Mutating a minibinder against lipoprotein NlpI

Our target is lipoprotein NlpI from Ruminobacter: MFKRIIHTAVTASLAVMLSACASTGTETADGHINPDFIKIELPRVVTPAEQLNMVKLSQVLGNTKLNHTQVSVVMWHRAELYNRMGLDFLSVLSLLGCVNEDNQNSDCYRDYGGALYSHGKFLEAYDALDGALELSPNDNAAHFSRGLALYYGKREKMAEEDFYKVYLSDRQDPYFQLWLFYAEYASDPGKAEKNLLSRYRMINVKDLSFGTKVLEVYLNIRSEKDLWDHIFDGAKNYIERNERLCEAYFYMGKMHLMKGETTRALDYFKLARTTNVSYFLEHSNALLEIHMLDTENEYDDIGFDEKMVNSEAGTPQ

We start from this 64-residue minibinder: MKMQPGYRYLTDESLRALASAGLLTPEVAAELRRRGIDPDEVIASLSPEEAIEVSDEIMPGMDR

Computed backbone of the complex, before any changes:
């Protein structure tokens, strides 16, 4: 029996051939991720050591002899551990506590700002990060996080200034090159592509990191298939495999989004989340990207209530 | 990517405060030494009560 075809008999053979041609490409006919790029791995799990560290932190915070600086930095440490455990809301609350305990602690303001932007609070994040940079002007991590808050807050030209400063601190870092590229791309895609190639040529190719391979896919020097065929090269354990997947899925998701391939990009961002590598900015940014693409508000209840994380912490004096 | 805060991006004041609060992990100690700060001198400046809990196992892998 011929396959059922809605149109005339001559087109039945042509429709089958066109369907077969579509099925042999690097993308599916419905615009989803190529199934060959979906890697099955045990997601990262919270370790017993991480859980025992929470018990120890609680004991340390019970010590009434700590000064405000010590309490502040222990709350910072607790926020980092909550983040590693995937407890994002508790991490934000601990960072707010950190800032309130010592309003001169630039590390608290920096990471509170990082948590705020990752939950869509871009103006509040900028204010916190501006405060961090008043306290510690040469903190490149604060510059990078402020660049991210500006970029996602649609102030990409200003983000370019922060990302450029970070790029100058280590011209060899492929991720610093990529984030500067995203900000430049918003204004002038052609110039951004030329600049990315120029900066890539300054990388020492004999020390070819995984991030450099991602950059090469962006430049059409490496195929995406080749990236996925070698995704685990040099990875020593399931944690490192998940770290590779988290990065690869996020940056391939962004690349396809920039090409207008929204359905595929959403698949990639969701896959980055499944790695459970909660301490990577790519993991946090993947959720932010999913929310920004969520026209149906399917995932609204995952976000923070604005009242819980408002700007009451303020800028440092 | 490891741009998220870790011990490497803490100020010297925050690193010293973390160690003196009882959270001198191997990673914190290594970062102090990289900066030319002797972890033993940070601990030696504590009162007996302030020195109650220094453990390298509190935050394994914190520096990512």

Every structure and binding effect we discuss comes from prediction, and none has been measured.

Once G22->R is adopted in its first helix, the binder is predicted to hold the target more loosely. The glycine has no steady contact, and the arginine design cannot be placed reliably, so the contacts offer no explanation. The starting design remains the parent, the one we build on.

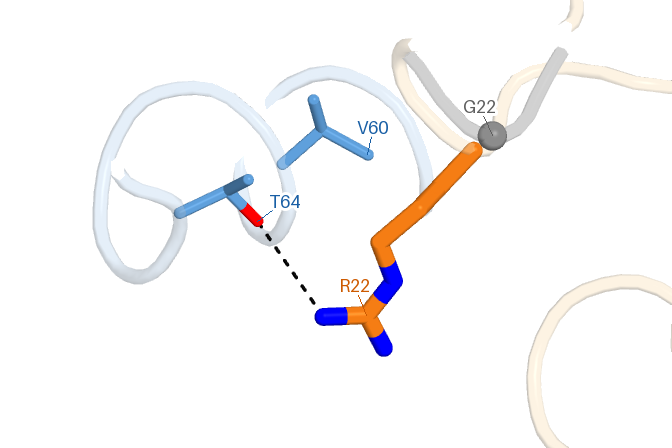
G22->R is shown with the old residue in gray, the new in orange, and target V60 and T64 in blue. Only one of the repeated predictions is pictured each time, with dashes for its possible hydrogen bonds; a bond that most other predictions lack is treated as absent in the text.

What T11->Y produces is much weaker predicted binding. This loop threonine hydrogen-bonds to target D107 through both backbone and side chain, whereas tyrosine leaves the binding mode uncertain. Its hydroxyl probably sits too far out to replace threonine's.

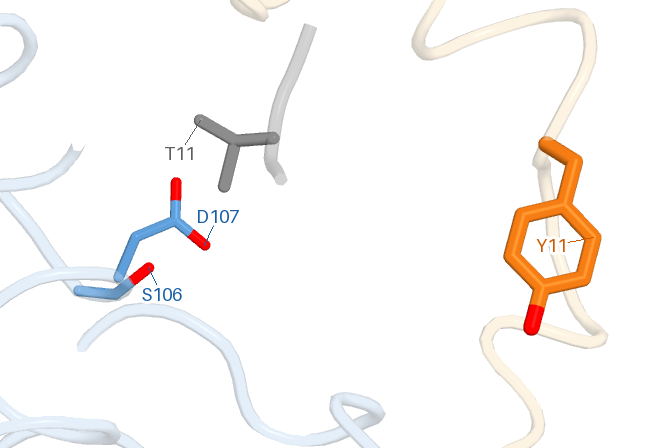
T11->Y is laid onto the parent's pose beside target S106 and D107.

E57->A, when placed in the parent, leaves modelled binding about where it was. The glutamate, in the fourth helix, has no regular partner. With alanine the pose shifts, its backbone bonds to target K56, and binder L23 meets target H77, for no clear gain. We keep the parent.

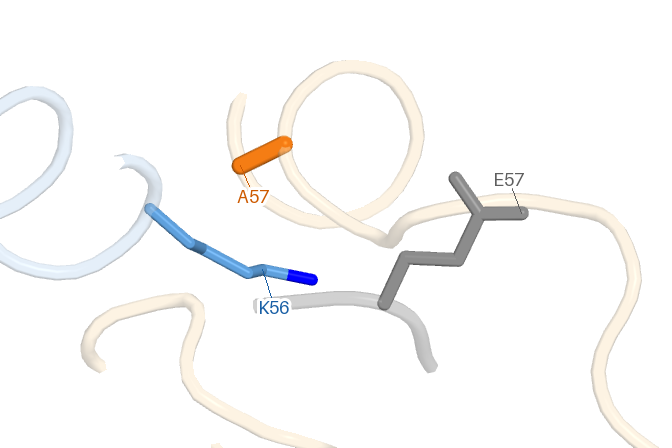
E57->A appears in the new pose with target K56.

Evaluating L18->I suggests poorer predicted binding. The leucine rests against target V73 and H77 from the first helix, and the isoleucine design finds no convincing fit. Branching closer to the backbone may suit this surface, or the helix itself, less well.

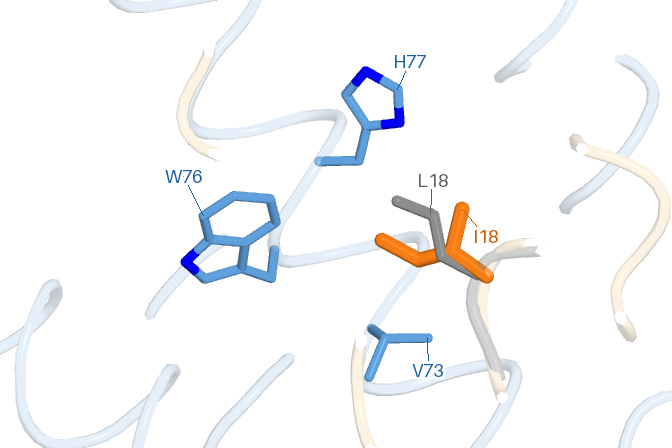
L18->I is drawn with target V73, W76 and H77.

Introducing T25->L raises the binder's predicted affinity. The loop threonine makes no lasting contact, while leucine grazes target K56 and H77. A longer nonpolar side chain may cover a little more surface, though such light contacts are a thin explanation. This design becomes the parent.

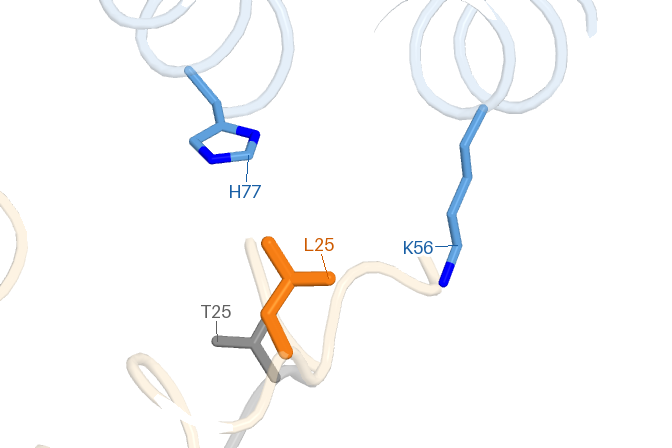
T25->L is shown near target K56 and H77.

The computed outcome of V54->L, S55->Q and E57->R together is essentially no change. All lie in the fourth helix. Binder position 54 loses faint contacts with target N63 and L66, and 55 still has no partner. Position 57 goes from brushing target N63, T64 and K65 to leaning on N63. None is carried forward.

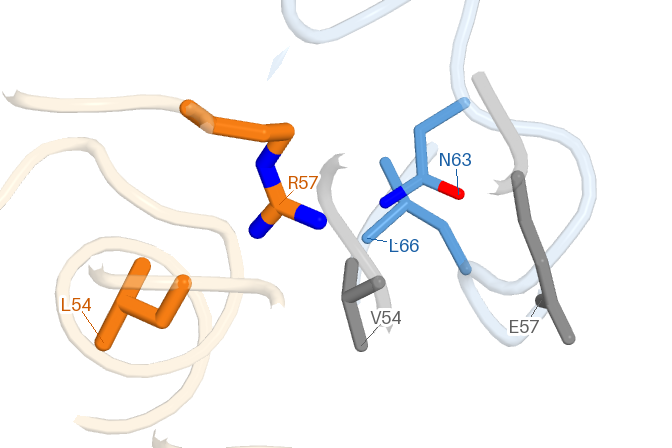
E57->R and V54->L appear in the new pose with target N63 and L66.

Once M1->L is adopted, we expect looser binding. The terminal methionine nestles among target F144, Y175, F176 and L281, its backbone bonded to target E247 and E282. Leucine keeps most of this but loses F176. The pose shifts, adding backbone bonds to target L281 and Y279 while parting binder E53 from target K65. Flexible methionine may simply fill this aromatic pocket better.

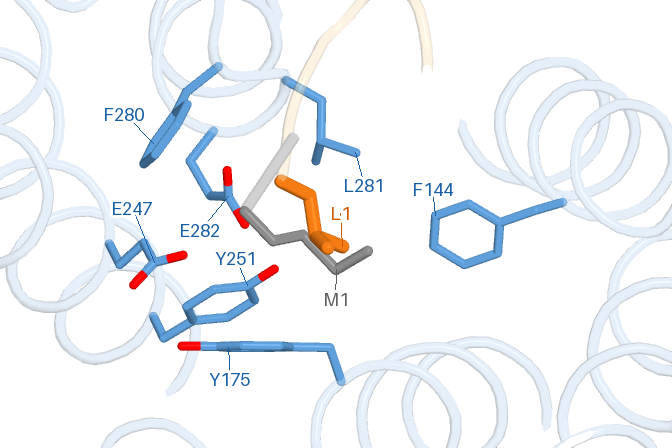
M1->L is shown among target F144, Y175, E247, L281 and E282.

What A21->I produces is far weaker modelled binding. The alanine sits against target L66 and Q70, and with isoleucine no dependable pose emerges. The first helix probably runs too close to the target here to admit a bulky side chain.

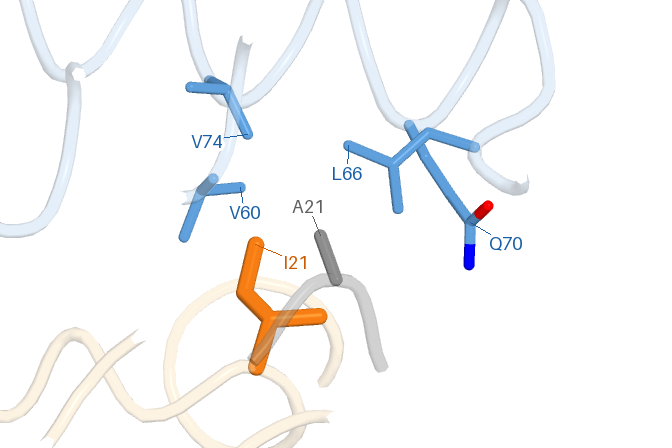
A21->I is drawn with target V60, L66, Q70 and V74.

Q4->H, Y9->L and I58->T, placed together in the parent, shift predicted binding sharply for the worse. Beforehand, binder Q4 skims target Y279, and binder I58 skims target V60 and N63. Binder Y9 lies against target A141 and bonds through its backbone to target R110. The new complex is uncertain, and this design alone cannot apportion the blame.

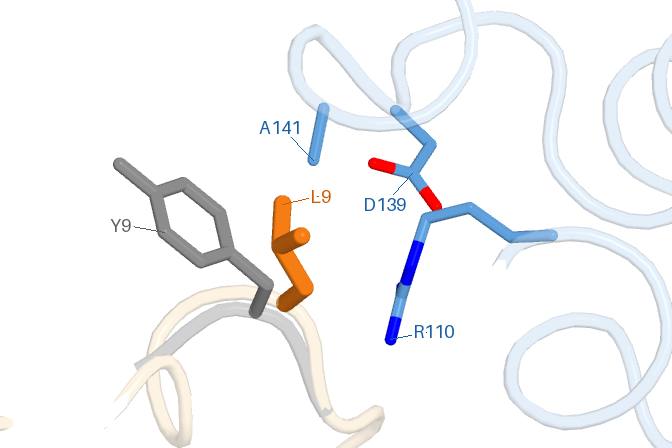
Y9->L is laid onto the parent's pose near target R110, D139 and A141.

Modelling E57->R alone suggests roughly unchanged binding. Light contacts with target N63, T64 and K65 give way to an equally light one with Q59. Binder L23 and L25 pick up target H77 and N53 respectively, while binder L18 loses target V74. Even reversing the charge here seems to matter little, and the parent stays.

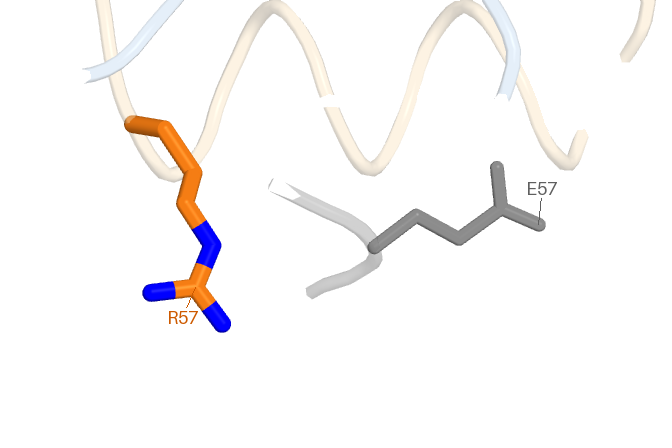
E57->R appears in the new pose, with no target residue near enough to draw.

Introducing Q4->F raises predicted affinity. Where the loop glutamine only brushes target Y279, phenylalanine settles among target W76, A79, E80, N83, L95 and D111. The ring plausibly gains by burying itself against nonpolar side chains and the carbon stems of polar ones. The pose shifts too: binder M3 gains a backbone bond with target Y279, binder P5 meets target R110, and binder E53 loses its salt bridge to target K65. The parent now carries Q4->F and T25->L.

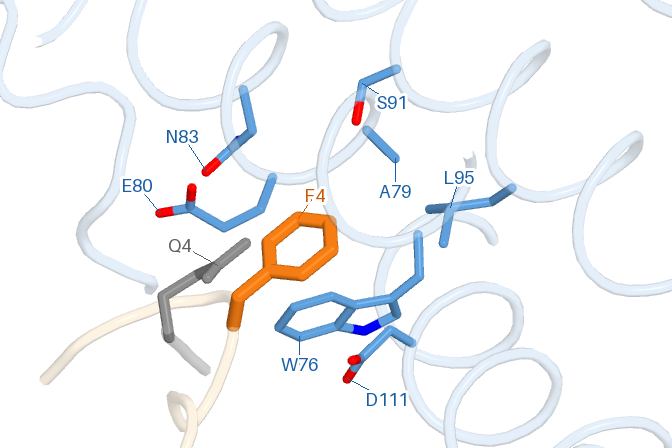
Q4->F appears in the new pose among target W76, A79, E80, N83, L95 and D111.

The computed outcome of F4->K is a loss of binding strength. Lysine leaves the phenylalanine's pocket for target Y279, and as the pose moves, binder M1 and M3 lose their backbone bonds with target L281 and Y279. Although the pocket includes acidic residues, it appears to prefer a nonpolar ring to a positive charge.

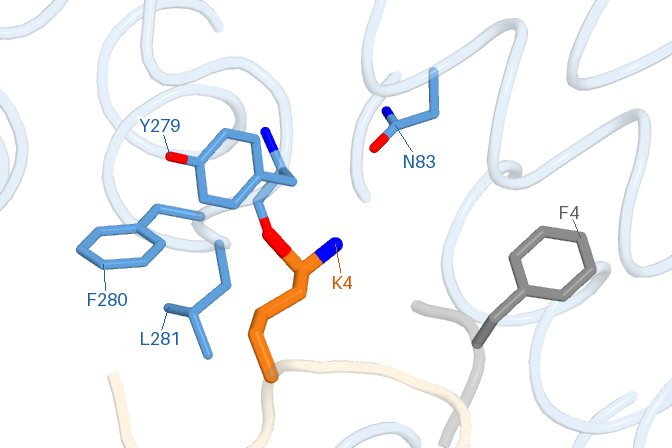
F4->K appears in the new pose with target N83, Y279, F280 and L281.

Once Y9->L is adopted alone, the binder is predicted to bind far more loosely. Tyrosine touches target A141 and makes a backbone bond to target R110, while leucine yields no trustworthy pose. Leucine could in principle make that bond too, so the ring may help shape the loop. This mutation could also account for the earlier loss alongside Q4->H and I58->T.

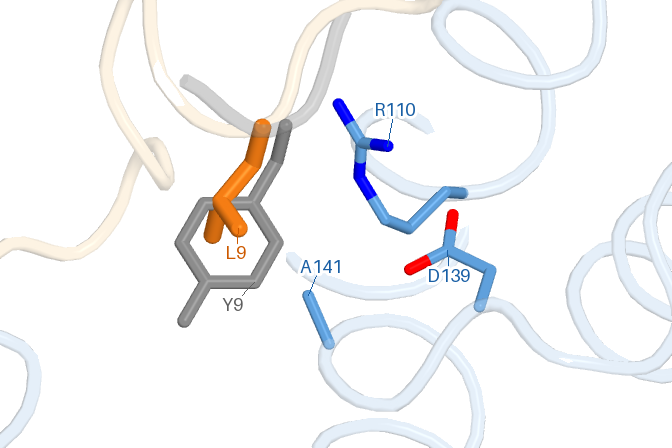
Y9->L is shown with target R110, D139 and A141.

What G22->R produces in the current parent is much weaker predicted binding. Again the glycine has no steady contact to lose, and the arginine design is too uncertainly placed to tell us why.

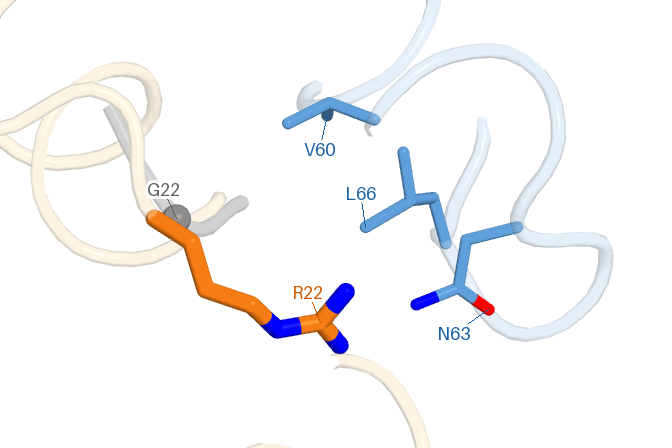
G22->R is drawn near target V60, N63 and L66.

P5->A, G22->R and S55->M, when placed in the parent, shift modelled binding very unfavorably, leaving no reliable pose. Of the original residues, only the proline has steady contacts, with target R110 and A141. Losing its rigidity may loosen the loop, but G22->R alone also does badly, so we cannot separate the effects.

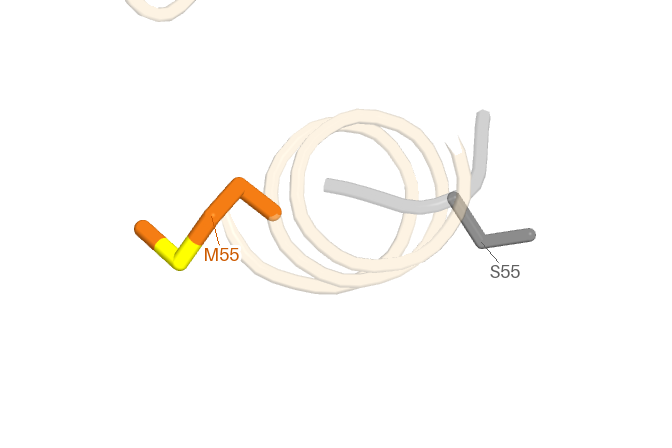
S55->M is laid onto the parent's pose, with no target residue near enough to draw.

Evaluating A21->F suggests far poorer predicted binding. In this parent the alanine lies against target Q70, and with phenylalanine the binder finds no settled position. As with isoleucine, the likeliest reason is a lack of room between the helix and the target.

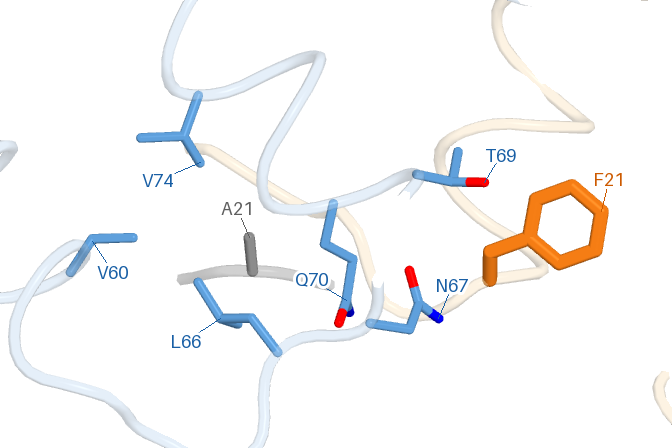
A21->F is laid onto the parent's pose among target V60, L66, Q70 and V74.

Introducing G22->R, R35->E and S55->M together greatly raises predicted affinity. None of these positions has a steady contact in the parent. Now the new arginine hydrogen-bonds to target N53 and lies along target L57, the methionine grazes target H77, and the glutamate, in the second helix, has no regular target partner. Binder L18 gains target V74, and binder A21 and L24 gain target L66, while hydrogen bonds from binder Y7, Y9 and S20 disappear. Recall that G22->R does badly both alone and alongside P5->A and S55->M. Binder E35, or M55 with P5 intact, may let the arginine settle, but no single mutation earns the credit. We keep all three.

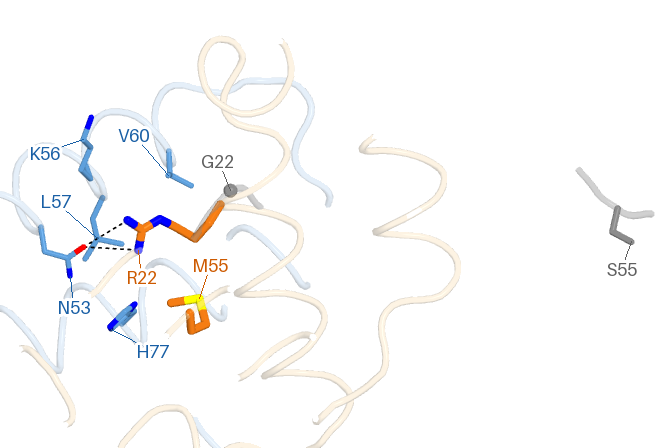
G22->R and S55->M are shown with target N53, K56, L57, V60 and H77.

This is our best design overall. It carries Q4->F, G22->R, T25->L, R35->E and S55->M, has a confidently modelled interface, and is predicted to bind far better than the starting design.

Its sequence is: MKMFPGYRYLTDESLRALASARLLLPEVAAELRREGIDPDEVIASLSPEEAIEVMDEIMPGMDR

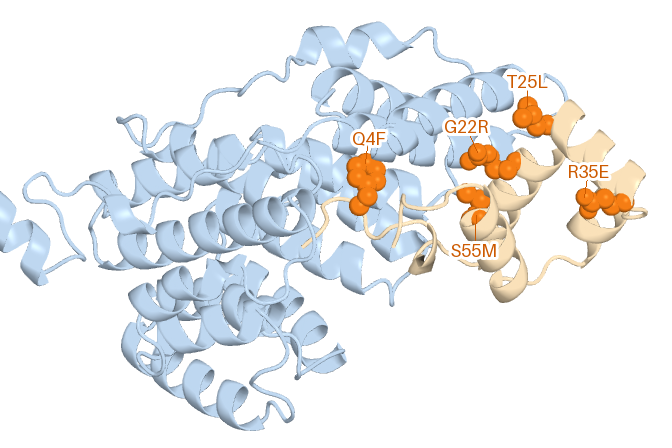
The whole final complex is shown with the target in pale blue, the binder in pale orange, and the mutated side chains as orange spheres.

So what does NlpI want from a binder? The predictions favor an N-terminal loop with two nonpolar anchors: methionine at position 1, among target F144, Y175 and F176, and phenylalanine at 4, in the pocket lined by target W76 and L95. Further along, they favor tyrosine over leucine at 9, and a short hydrogen-bonding threonine at 11 to meet target D107.

In the binder's first helix, they favor leucine at 18, against target V73, V74 and H77, and a small alanine at 21. Just beyond it, leucine does better than threonine at 25. Arginine at 22 can reach target N53, but is favored only in the design that also has binder E35 and M55. Binder position 57 seems indifferent to charge.

The predictions steer us away from bulk at 11 and 21, leucine at 1 and 9, lysine at 4, isoleucine at 18, and arginine at 22 on its own.